The target is an ABM domain-containing protein from Actinomycetes: MSVIVSVKIFGDTNVFTRSLEERADEYREISGRGRAQGAIHHQFAVGDGFILVIDEWESAAAFEKFFSDPELNAFIGSVGGDPNAAPEITVGESIDSPDKF

Starting antibody Fv, numbered sequentially along each chain: VH: QVQLVQSGAEVKKPGASVKVSCKASGYTFTFYAMHWVRQAPGQGLEWVGWINLAGGATFYAQKFRGRVTMTRDTSISTAYMELSRLRSDDTAVYYCARSLYWIIPAWLDYWGRGTLVTVSS VL: QAVLTQPPSVSGAPGQRVTISCTGSSSNLGIISVVHWYQQLPGTAPKLLIYGNDDRPSGVPDRFSGSKSGTSASLAITGLQAEDEADYYCQSYDLNIKELVFGGGTQLTVL

Here is the predicted structure of the unmutated complex.
């Protein structure tokens, strides 16, 4: 049973959005490692002073193992993440619904 | 090499306070959180709380809220736990243990050797 | 006292297989929960043995394995050796009280 994960990362959203173009190869490498370790779906959204990471993972354990990598933490900081603001993480079991698309 | 070196054993009277230190080496201190876990003689492990070592944010187990304070000094890579209004049932070995600094309940990958705190009248 | 339930003791002969169970509630050992295991040798600090339900840190022999199914987790030890005699703890996170929680511990005796 897969899980849906929401990660709210506080930081400088202008640094983040520029990095998507300027550092695209690093993002592709990271997502490749994530897919190899059980990531099913990955997307970003930008808000006022934060980024949302909306993912689907094969399991909560797979997400936690990947997200606990210190190199990923360092990368997040280098692309605008605020090291003094712990991210907000929510995990839920993926379920079917008649309105899913 | 990752090491967590804790301060020495303490003997206290009921009503006193104790402050235990945990000095880290061999890794980037502010990338992690420090947890405190205690073990009364002959008993199991009991989580006390954690501190984010970068920003200093804390979360304490409900049982200890109001009596425990966790701090850190990043210039010397040291975390502290202070427990006040000690009672005899606070007698335990107090361990520091690290996880990644995120709030997600990650595993505790390295532990200090423990600090025995004895509370006796 | 302990939030997660483990048998207080288990025993086995050298070379044999033993398992240690860990059970809880939907808030601490449910579908989205993750379980870790620690070994505590007599007179020492706990040491991480299994993380993420089933992974071993470097230096832990492959005769130790973890699994999780539904609301139950299990640590298996095969090829039992005298040095495996220790206390074993499971640990997870309780979503309701928002605290790390441990099992009561299991004392393994090698006969």
């Amino acid at each position: 049973m897969s899980v849906i994960v929401s990660v709210k990362i506080f930081g400088d959203t202008n640094v983040f959005t520029r990095s998507l173009e300027e550092r695209a190869d690093e993002y592709r490498e990271i997502s490749g490692r994530g897919r190899a370790q059980g990531a099913i779906h990955h997307q970003f959204a930008v808000g006022d002073g934060f980024i949302l990471v909306i993912d689907e993972w094969e399991s909560a354990a797979a997400f936690e193992k990947f997200f606990s990598d210190p190199e990923l933490n360092a990368f997040i900081g280098s692309v605008g993440g605020d090291p003094n603001a712990a991210p907000e993480i929510t995990v839920g079991e993926s379920i079917d619904s008649p309105d899913k698309f | 090499q990752v090491q967590l070196v804790q301060s020495g054993a303490e003997v206290k009277k009921p009503g006193a306070s104790v402050k235990v230190s945990c000095k880290a080496s061999g890794y980037t201190f502010t990338f992690y959180a420090m947890h405190w876990v205690r073990q009364a003689p002959g008993q199991g492990l009991e989580w006390v709380g954690w501190i984010n070592l970068a920003g200093g944010a804390t979360f304490y187990a409900q049982k200890f809220r109001g009596r425990v304070t966790m701090t850190r000094d990043t210039s010397i890579s040291t975390a502290y736990m202070e427990l006040s209004r000690l009672r005899s049932d606070d007698t335990a070995v107090y361990y520091c243990a690290r996880s990644l600094y995120w709030i997600i309940p990650a595993w505790l990958d390295y532990w200090g050797r423990g600090t025995l705190v004895t509370v006796s009248s | 006292q302990a939030v997660l339930t483990q048998p207080p003791s288990v025993s086995g002969a050298p070379g044999q297989r033993v398992t240690i169970s860990c059970t809880g509630s939907s808030s601490n050992l449910g579908i989205i929960s993750v379980v870790h295991w620690y070994q505590q040798l007599p007179g020492t600090a706990p040491k991480l043995l299994i993380y993420g339900n089933d992974d071993r840190p470097s230096g832990v022999p492959d005769r130790f394995s973890g699994s999780k199914s539904g609301t139950s987790a299990s640590l298996a030890i095969t090829g039992l050796q005298a040095e495996d005699e220790a206390d074993y703890y499971c640990q997870s996170y309780d979503l309701n009280i928002k605290e790390l929680v441990f099992g009561g511990g299991t004392q393994l005796t090698v006969l």

Every structure here is computed, and every binding outcome is judged from those models rather than measured.

## Variant 1: light 54

What happens when light Asp54Glu lengthens an acidic side chain in CDR-L2?

Prediction: The variant is predicted to bind worse than the starting design, which remains the reference. Light Asp54 forms a salt bridge with target Lys65. Glutamate keeps the charge, but the variant cannot be placed reliably on the target, so its contacts offer no explanation.

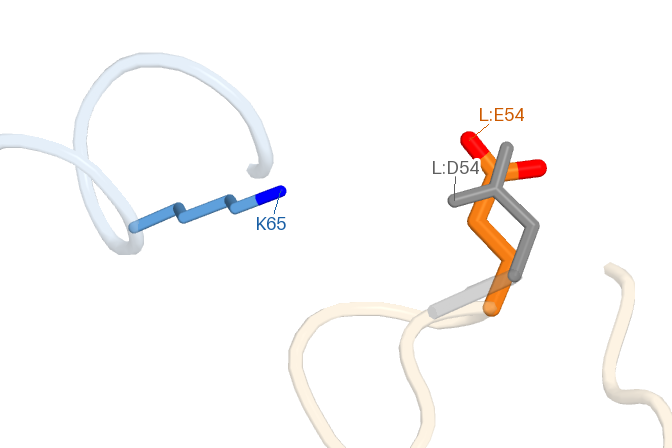
Light Asp54Glu beside target Lys65, with the old side chain gray, the new one orange and target residues blue. Only one of the repeated predictions is pictured each time, with dashes for its possible hydrogen bonds; the text goes by what most predictions agree on, which may be fewer bonds.

## Variant 2: light 95

How does light Leu95Trp, in CDR-L3, affect binding?

Prediction: It is predicted to boost binding greatly, and this variant becomes the reference. Leucine has no consistent contact with the target, whereas tryptophan rests against target Val91 on a strand. Light Ile32 also gains contact with target Gly92. The large indole ring probably reaches a hydrophobic surface that leucine cannot cover.

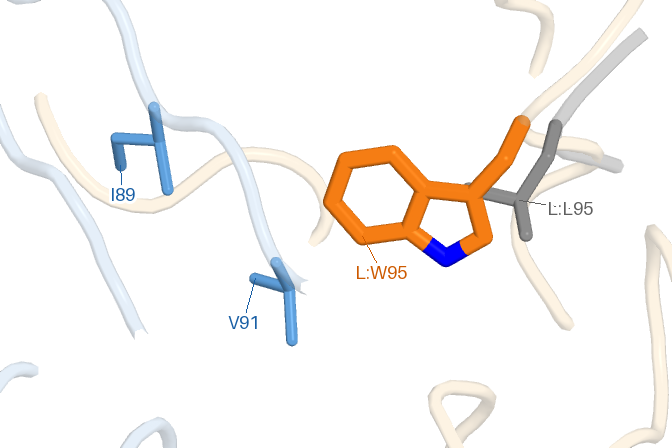
Light Leu95Trp with target Ile89 and Val91.

## Variant 3: heavy 101

What follows when heavy Tyr101Gly removes a ring from CDR-H3?

Prediction: This variant is predicted to bind better and takes over as the reference. Tyrosine lies against target Asn73, which glycine only grazes, while neighboring heavy Trp102 gains contact with target Pro83. Less bulk or greater backbone freedom may let the loop settle more comfortably beside the target helix.

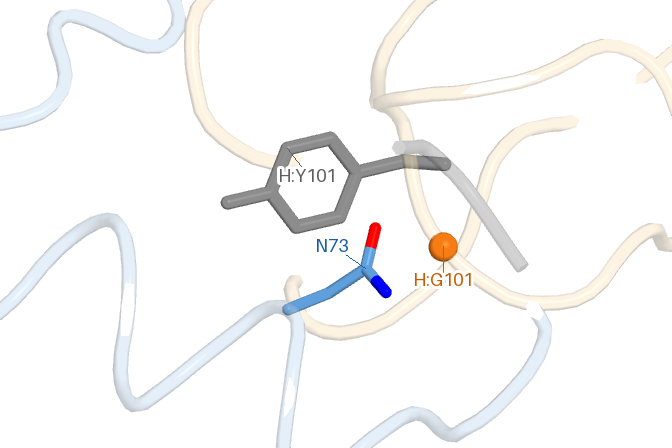
Heavy Tyr101Gly near target Asn73, with the old binder laid onto the new pose.

## Variant 4: heavy 104

Does moving a side-chain branch with heavy Ile104Leu matter?

Prediction: Binding is predicted to stay about the same, so the reference keeps isoleucine. Both CDR-H3 residues touch target Phe63 and Glu64, but leucine trades target Phe67 for Ile89, and heavy Trp102 loses contact with target Ile76. Either aliphatic shape seems to suit this largely hydrophobic patch.

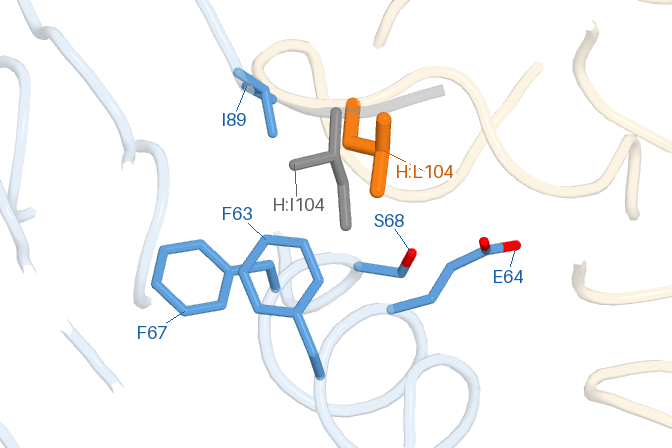
Heavy Ile104Leu among target Phe63, Glu64, Phe67, Ser68 and Ile89.

## Variant 5: light 31

What does light Ile31Met do in CDR-L1?

Prediction: It leaves predicted binding essentially unchanged and is not carried forward. Isoleucine touches target Met1 and Glu93, while the more flexible methionine keeps only Glu93. The contact with the target's first residue therefore appears to contribute little.

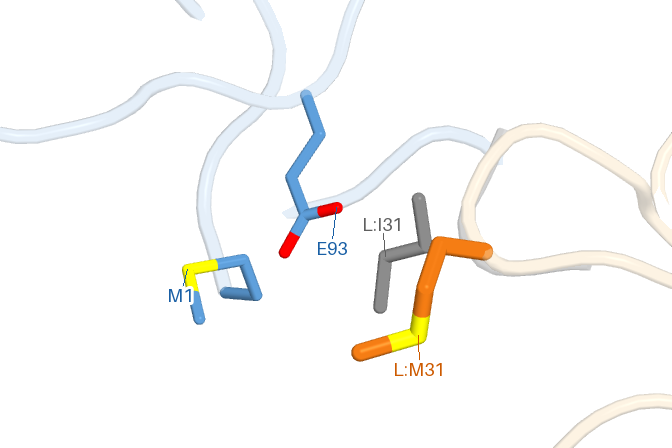
Light Ile31Met with target Met1 and Glu93.

## Variant 6: heavy 54

How does the design respond to heavy Ala54Gly in CDR-H2?

Prediction: It is predicted to bind about as well as the reference, which stays in place. The alanine methyl group touches target Pro83, and glycine has no lasting contact. This small contact with a target loop seems dispensable.

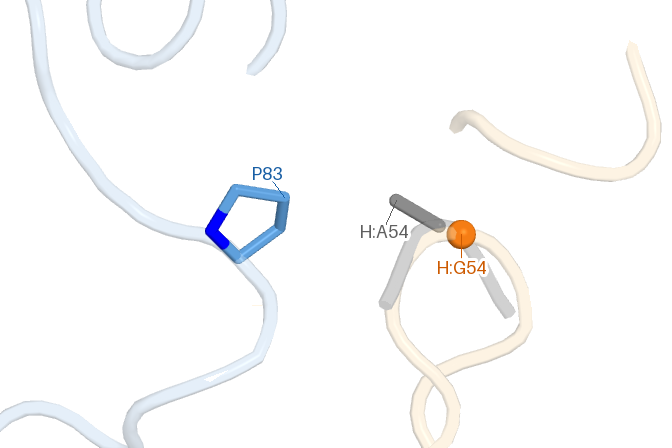
Heavy Ala54Gly beside target Pro83.

## Variant 7: light 51

What is the effect of the framework substitution light Tyr51Asn?

Prediction: Little change in binding is predicted, and tyrosine is retained. It only brushes target Lys65, and asparagine makes no regular target contact. Target Lys65 also loses its hydrogen bond to the light Gly52 backbone and its salt bridge with light Asp54. The contacts do not explain why these losses are tolerated.

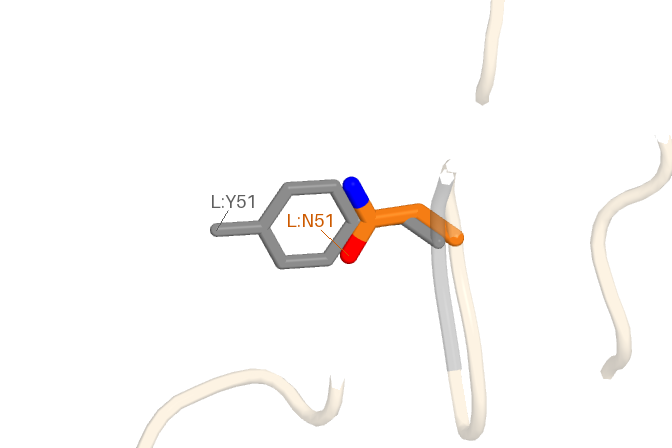
Light Tyr51Asn, with no target residue close enough to be drawn.

## Variant 8: heavy 52

What happens when heavy Asn52Tyr puts a ring into CDR-H2?

Prediction: The substitution is predicted to diminish binding, so the reference stands. Asparagine hydrogen-bonds to the backbone of target Pro83, whereas tyrosine hardly meets that residue. Heavy Phe31 also loses contact with target Pro70. A short amide probably fits against this loop backbone more readily than a long phenol.

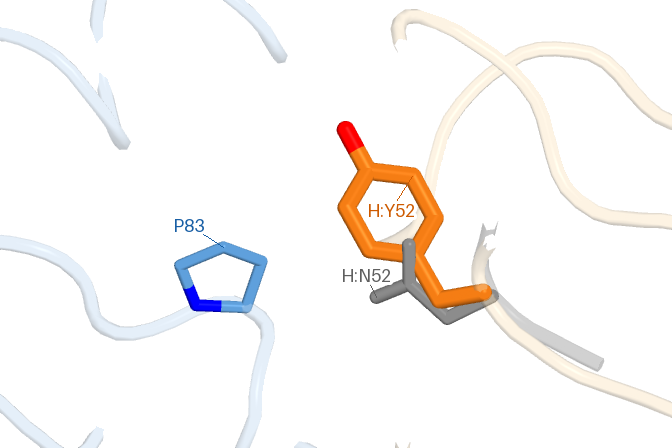
Heavy Asn52Tyr next to target Pro83.

## Variant 9: light 55

How does the charge reversal light Asp55Lys fare?

Prediction: The variant is predicted to bind far worse and is set aside. In CDR-L2, light Asp55 forms a salt bridge with target Lys65. Replacing that attraction with two nearby positive charges is a plausible cause, but the modelled complex is too uncertain to show what the new lysine does.

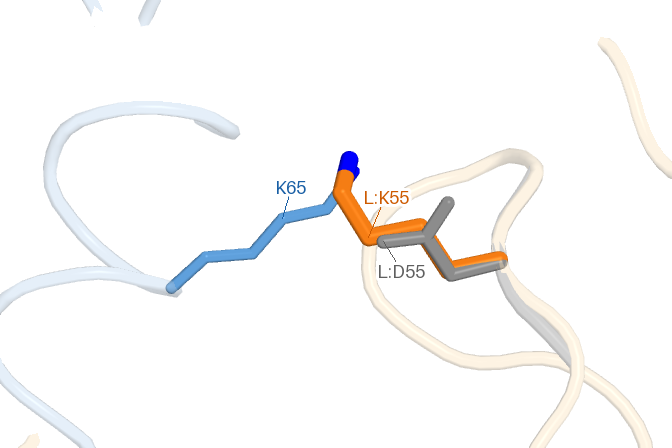
Light Asp55Lys near target Lys65, with the variant laid onto the earlier design's pose.

## Variant 10: heavy 31

What comes of exchanging a ring for a charge with heavy Phe31Lys?

Prediction: This is predicted to boost binding, giving a new reference. Lysine preserves the contacts that this CDR-H1 position makes with target Pro70 and Ala74, and adds a salt bridge to target Glu71 and a backbone hydrogen bond to target Asn73. Its hydrocarbon stem apparently stands in for the ring while its tip pairs with the acid. Elsewhere, heavy Ala57 gains a backbone-to-backbone hydrogen bond with target Pro83, and heavy Ile103 meets target Phe63.

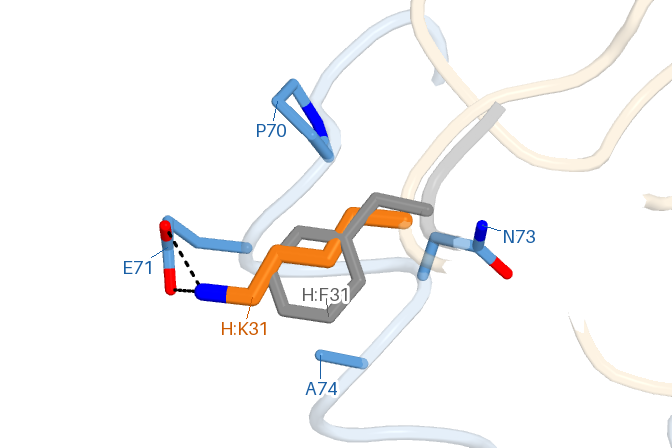
Heavy Phe31Lys with target Pro70, Glu71, Asn73 and Ala74.

## Variant 11: heavy 57

What does heavy Ala57Thr change in CDR-H2?

Prediction: Much worse binding is predicted, and alanine stays. Alanine nestles against target Asn84 and Ala85 while its backbone bonds to that of target Pro83. Threonine instead hydrogen-bonds to the target Asn84 backbone. Although heavy Pro105 gains target Glu64, heavy Lys31 loses target Asn73 and Ala74, and heavy Trp50 loses target Ala86. The branched side chain may prevent the two backbones from approaching closely.

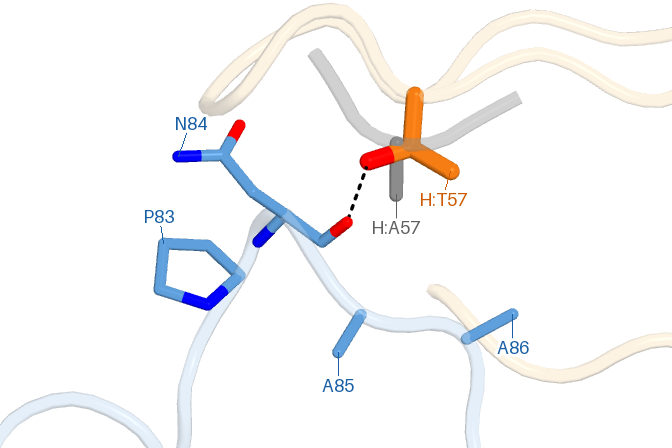
Heavy Ala57Thr alongside target Pro83, Asn84, Ala85 and Ala86.

## Variant 12: heavy 102

How does heavy Trp102His, in CDR-H3, compare with the reference?

Prediction: It is predicted to diminish binding sharply and is not kept. Tryptophan lies against target Asn73 and Ile76. Histidine retains Asn73 and adds a backbone hydrogen bond to it, but misses Ile76. Heavy Asn52 and Ile103 gain contacts, while heavy Lys31 loses target Pro70, Asn73 and Ala74. The smaller, more polar ring probably cannot replace the indole's hydrophobic surface.

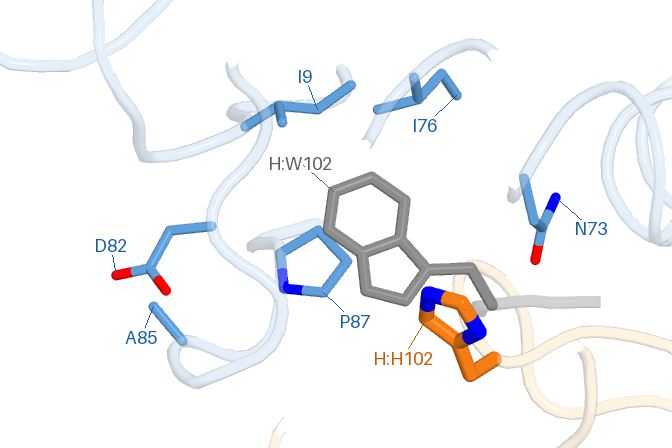
Heavy Trp102His among target Ile9, Asn73, Ile76, Asp82, Ala85 and Pro87.

## Variant 13: light 55

What if light Asp55Gly removes the side chain altogether?

Prediction: The variant is predicted to bind worse, leaving the reference as it is. The salt bridge to target Lys65 disappears, and glycine makes no stable contact in its place. Heavy Asn52, Trp102 and Ile103 gain hydrogen bonds, while heavy Lys31 and Trp50 lose contacts. Together with light Asp55Lys, this suggests that removing the negative charge is costly and reversing it costlier.

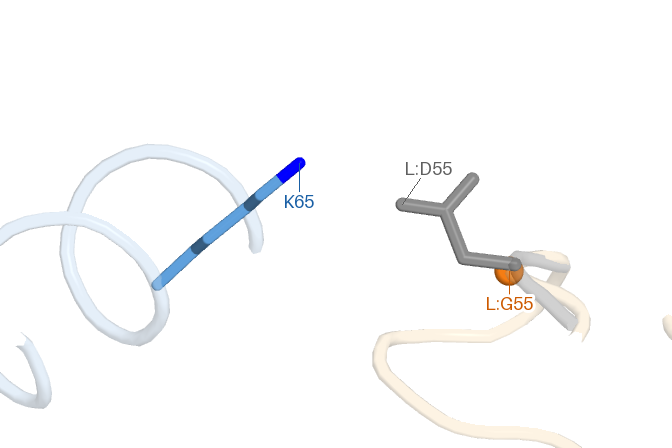
Light Asp55Gly beside target Lys65.

## Variant 14: heavy 101

How does an aliphatic side chain, introduced by heavy Gly101Leu, affect the design?

Prediction: The design is predicted to bind far worse, so glycine remains. Glycine skims target Phe67, Ser68, Asp69 and Asn73, whereas leucine grazes only Asn73. Light Asp55 gains packing against target Lys65, but heavy Lys31 loses target Pro70, Asn73 and Ala74. Since tyrosine also trails glycine, this position seems to need minimal bulk or glycine's backbone flexibility.

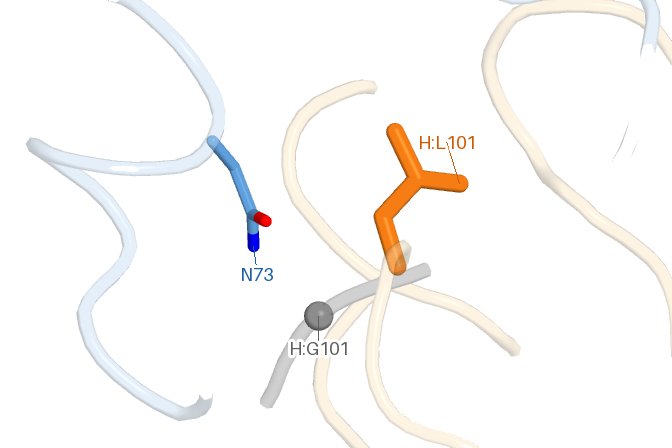
Heavy Gly101Leu near target Asn73, with the old binder laid onto the new pose.

## Variant 15: heavy 57

What results when heavy Ala57Lys adds a long, charged side chain?

Prediction: It is predicted to diminish binding greatly and is dropped. Alanine's backbone bond to target Pro83 and snug contact with Asn84 and Ala85 give way to glancing contact with target Asn84 and Ala86. Heavy Lys31 loses its bond to target Asn73, and heavy Ile103 loses target Phe63. As with threonine, lack of room is a likely cause.

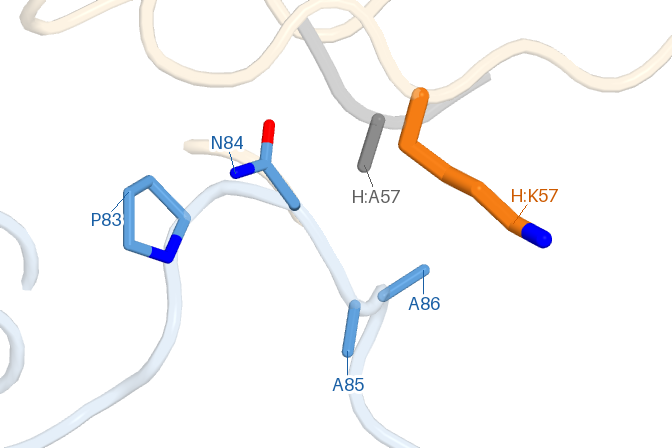
Heavy Ala57Lys with target Pro83, Asn84, Ala85 and Ala86.

## Variant 16: light 95

What happens when light Trp95Leu restores the starting residue?

Prediction: The variant is predicted to bind much worse, so tryptophan is kept. Its ring covers target Ile89 and Val91, while leucine finds no steady partner. The heavy chain gains hydrogen bonds to target Asn73 and Pro83, but heavy Lys31 loses contacts. The indole appears to remain important alongside the heavy-chain substitutions.

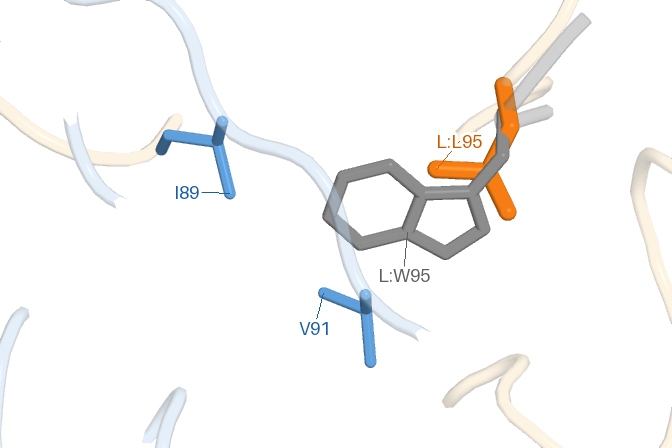
Light Trp95Leu beside target Ile89 and Val91.

## Variant 17: heavy 100

Does heavy Leu100Tyr, in CDR-H3, alter binding?

Prediction: Worse binding is predicted, and the reference keeps leucine. Both residues sit against target Ser68 and Pro70, so the local contacts do not explain the difference. Heavy Ile103 loses target Phe63, which may mean that the larger ring shifts the loop.

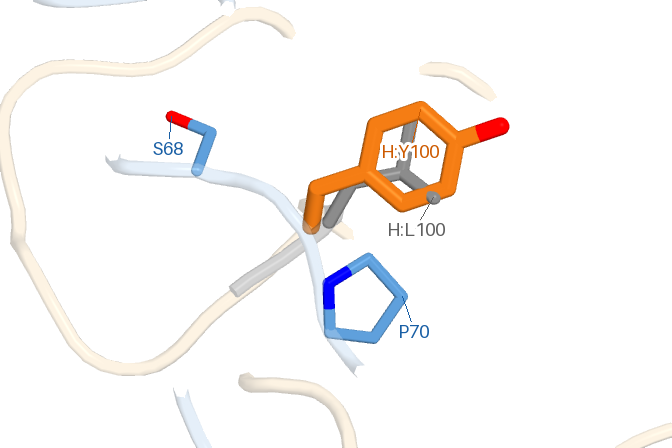
Heavy Leu100Tyr with target Ser68 and Pro70.

## Variant 18: heavy 32

What does enlarging a CDR-H1 ring with heavy Tyr32Trp do?

Prediction: The substitution is predicted to diminish binding severely and is not adopted. Either ring touches target Pro70, but with tryptophan present, heavy Lys31 loses its own contact with that proline. Crowding is possible, though this small change hardly accounts for so large an effect.

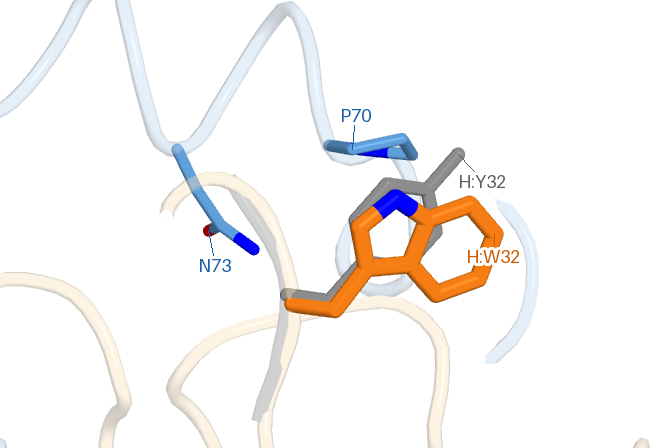
Heavy Tyr32Trp near target Pro70 and Asn73.

## The resulting design

The best design is variant 10, which carries heavy Phe31Lys/Tyr101Gly and light Leu95Trp. It is predicted to bind far better than the start, and its interface is modelled with confidence.

Final sequence: VH: QVQLVQSGAEVKKPGASVKVSCKASGYTFTKYAMHWVRQAPGQGLEWVGWINLAGGATFYAQKFRGRVTMTRDTSISTAYMELSRLRSDDTAVYYCARSLGWIIPAWLDYWGRGTLVTVSS VL: QAVLTQPPSVSGAPGQRVTISCTGSSSNLGIISVVHWYQQLPGTAPKLLIYGNDDRPSGVPDRFSGSKSGTSASLAITGLQAEDEADYYCQSYDWNIKELVFGGGTQLTVL

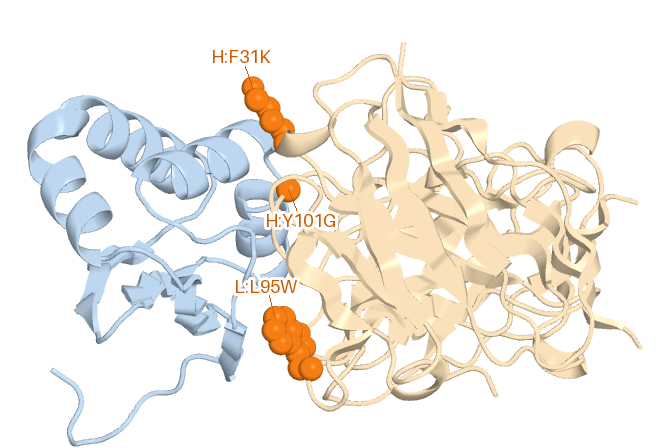
The whole final complex, with the target pale blue, the binder pale orange and the side chains that differ from the start as orange spheres.

## What does this target want from a binder?

The predictions favor large hydrophobic rings at light 95, where tryptophan covers target Ile89 and Val91, and at heavy 102, where it meets target Asn73 and Ile76. Heavy Ile103 adds contact with target Phe63, Phe67 and Ile89, although no variant tests it.

They also favor complementary charges along the target's helices: lysine at heavy 31 for target Glu71, and aspartate at light 55 for target Lys65. Aspartate is preferred to glutamate at light 54, though its salt bridge can be lost with little predicted change.

Small residues are favored where the loops approach the target closely, namely glycine at heavy 101 and alanine at heavy 57. Heavy 54 and 104 and light 31 and 51 each tolerate the one alternative tried.

The models argue against shrinking either of those two tryptophans, removing or reversing the charge at light 55, and adding bulk at heavy 57 or 101. They likewise disfavor the larger aromatic replacements tried for heavy Tyr32, Asn52 and Leu100. Extra size seems to help predicted binding only where it reaches uncovered hydrophobic surface.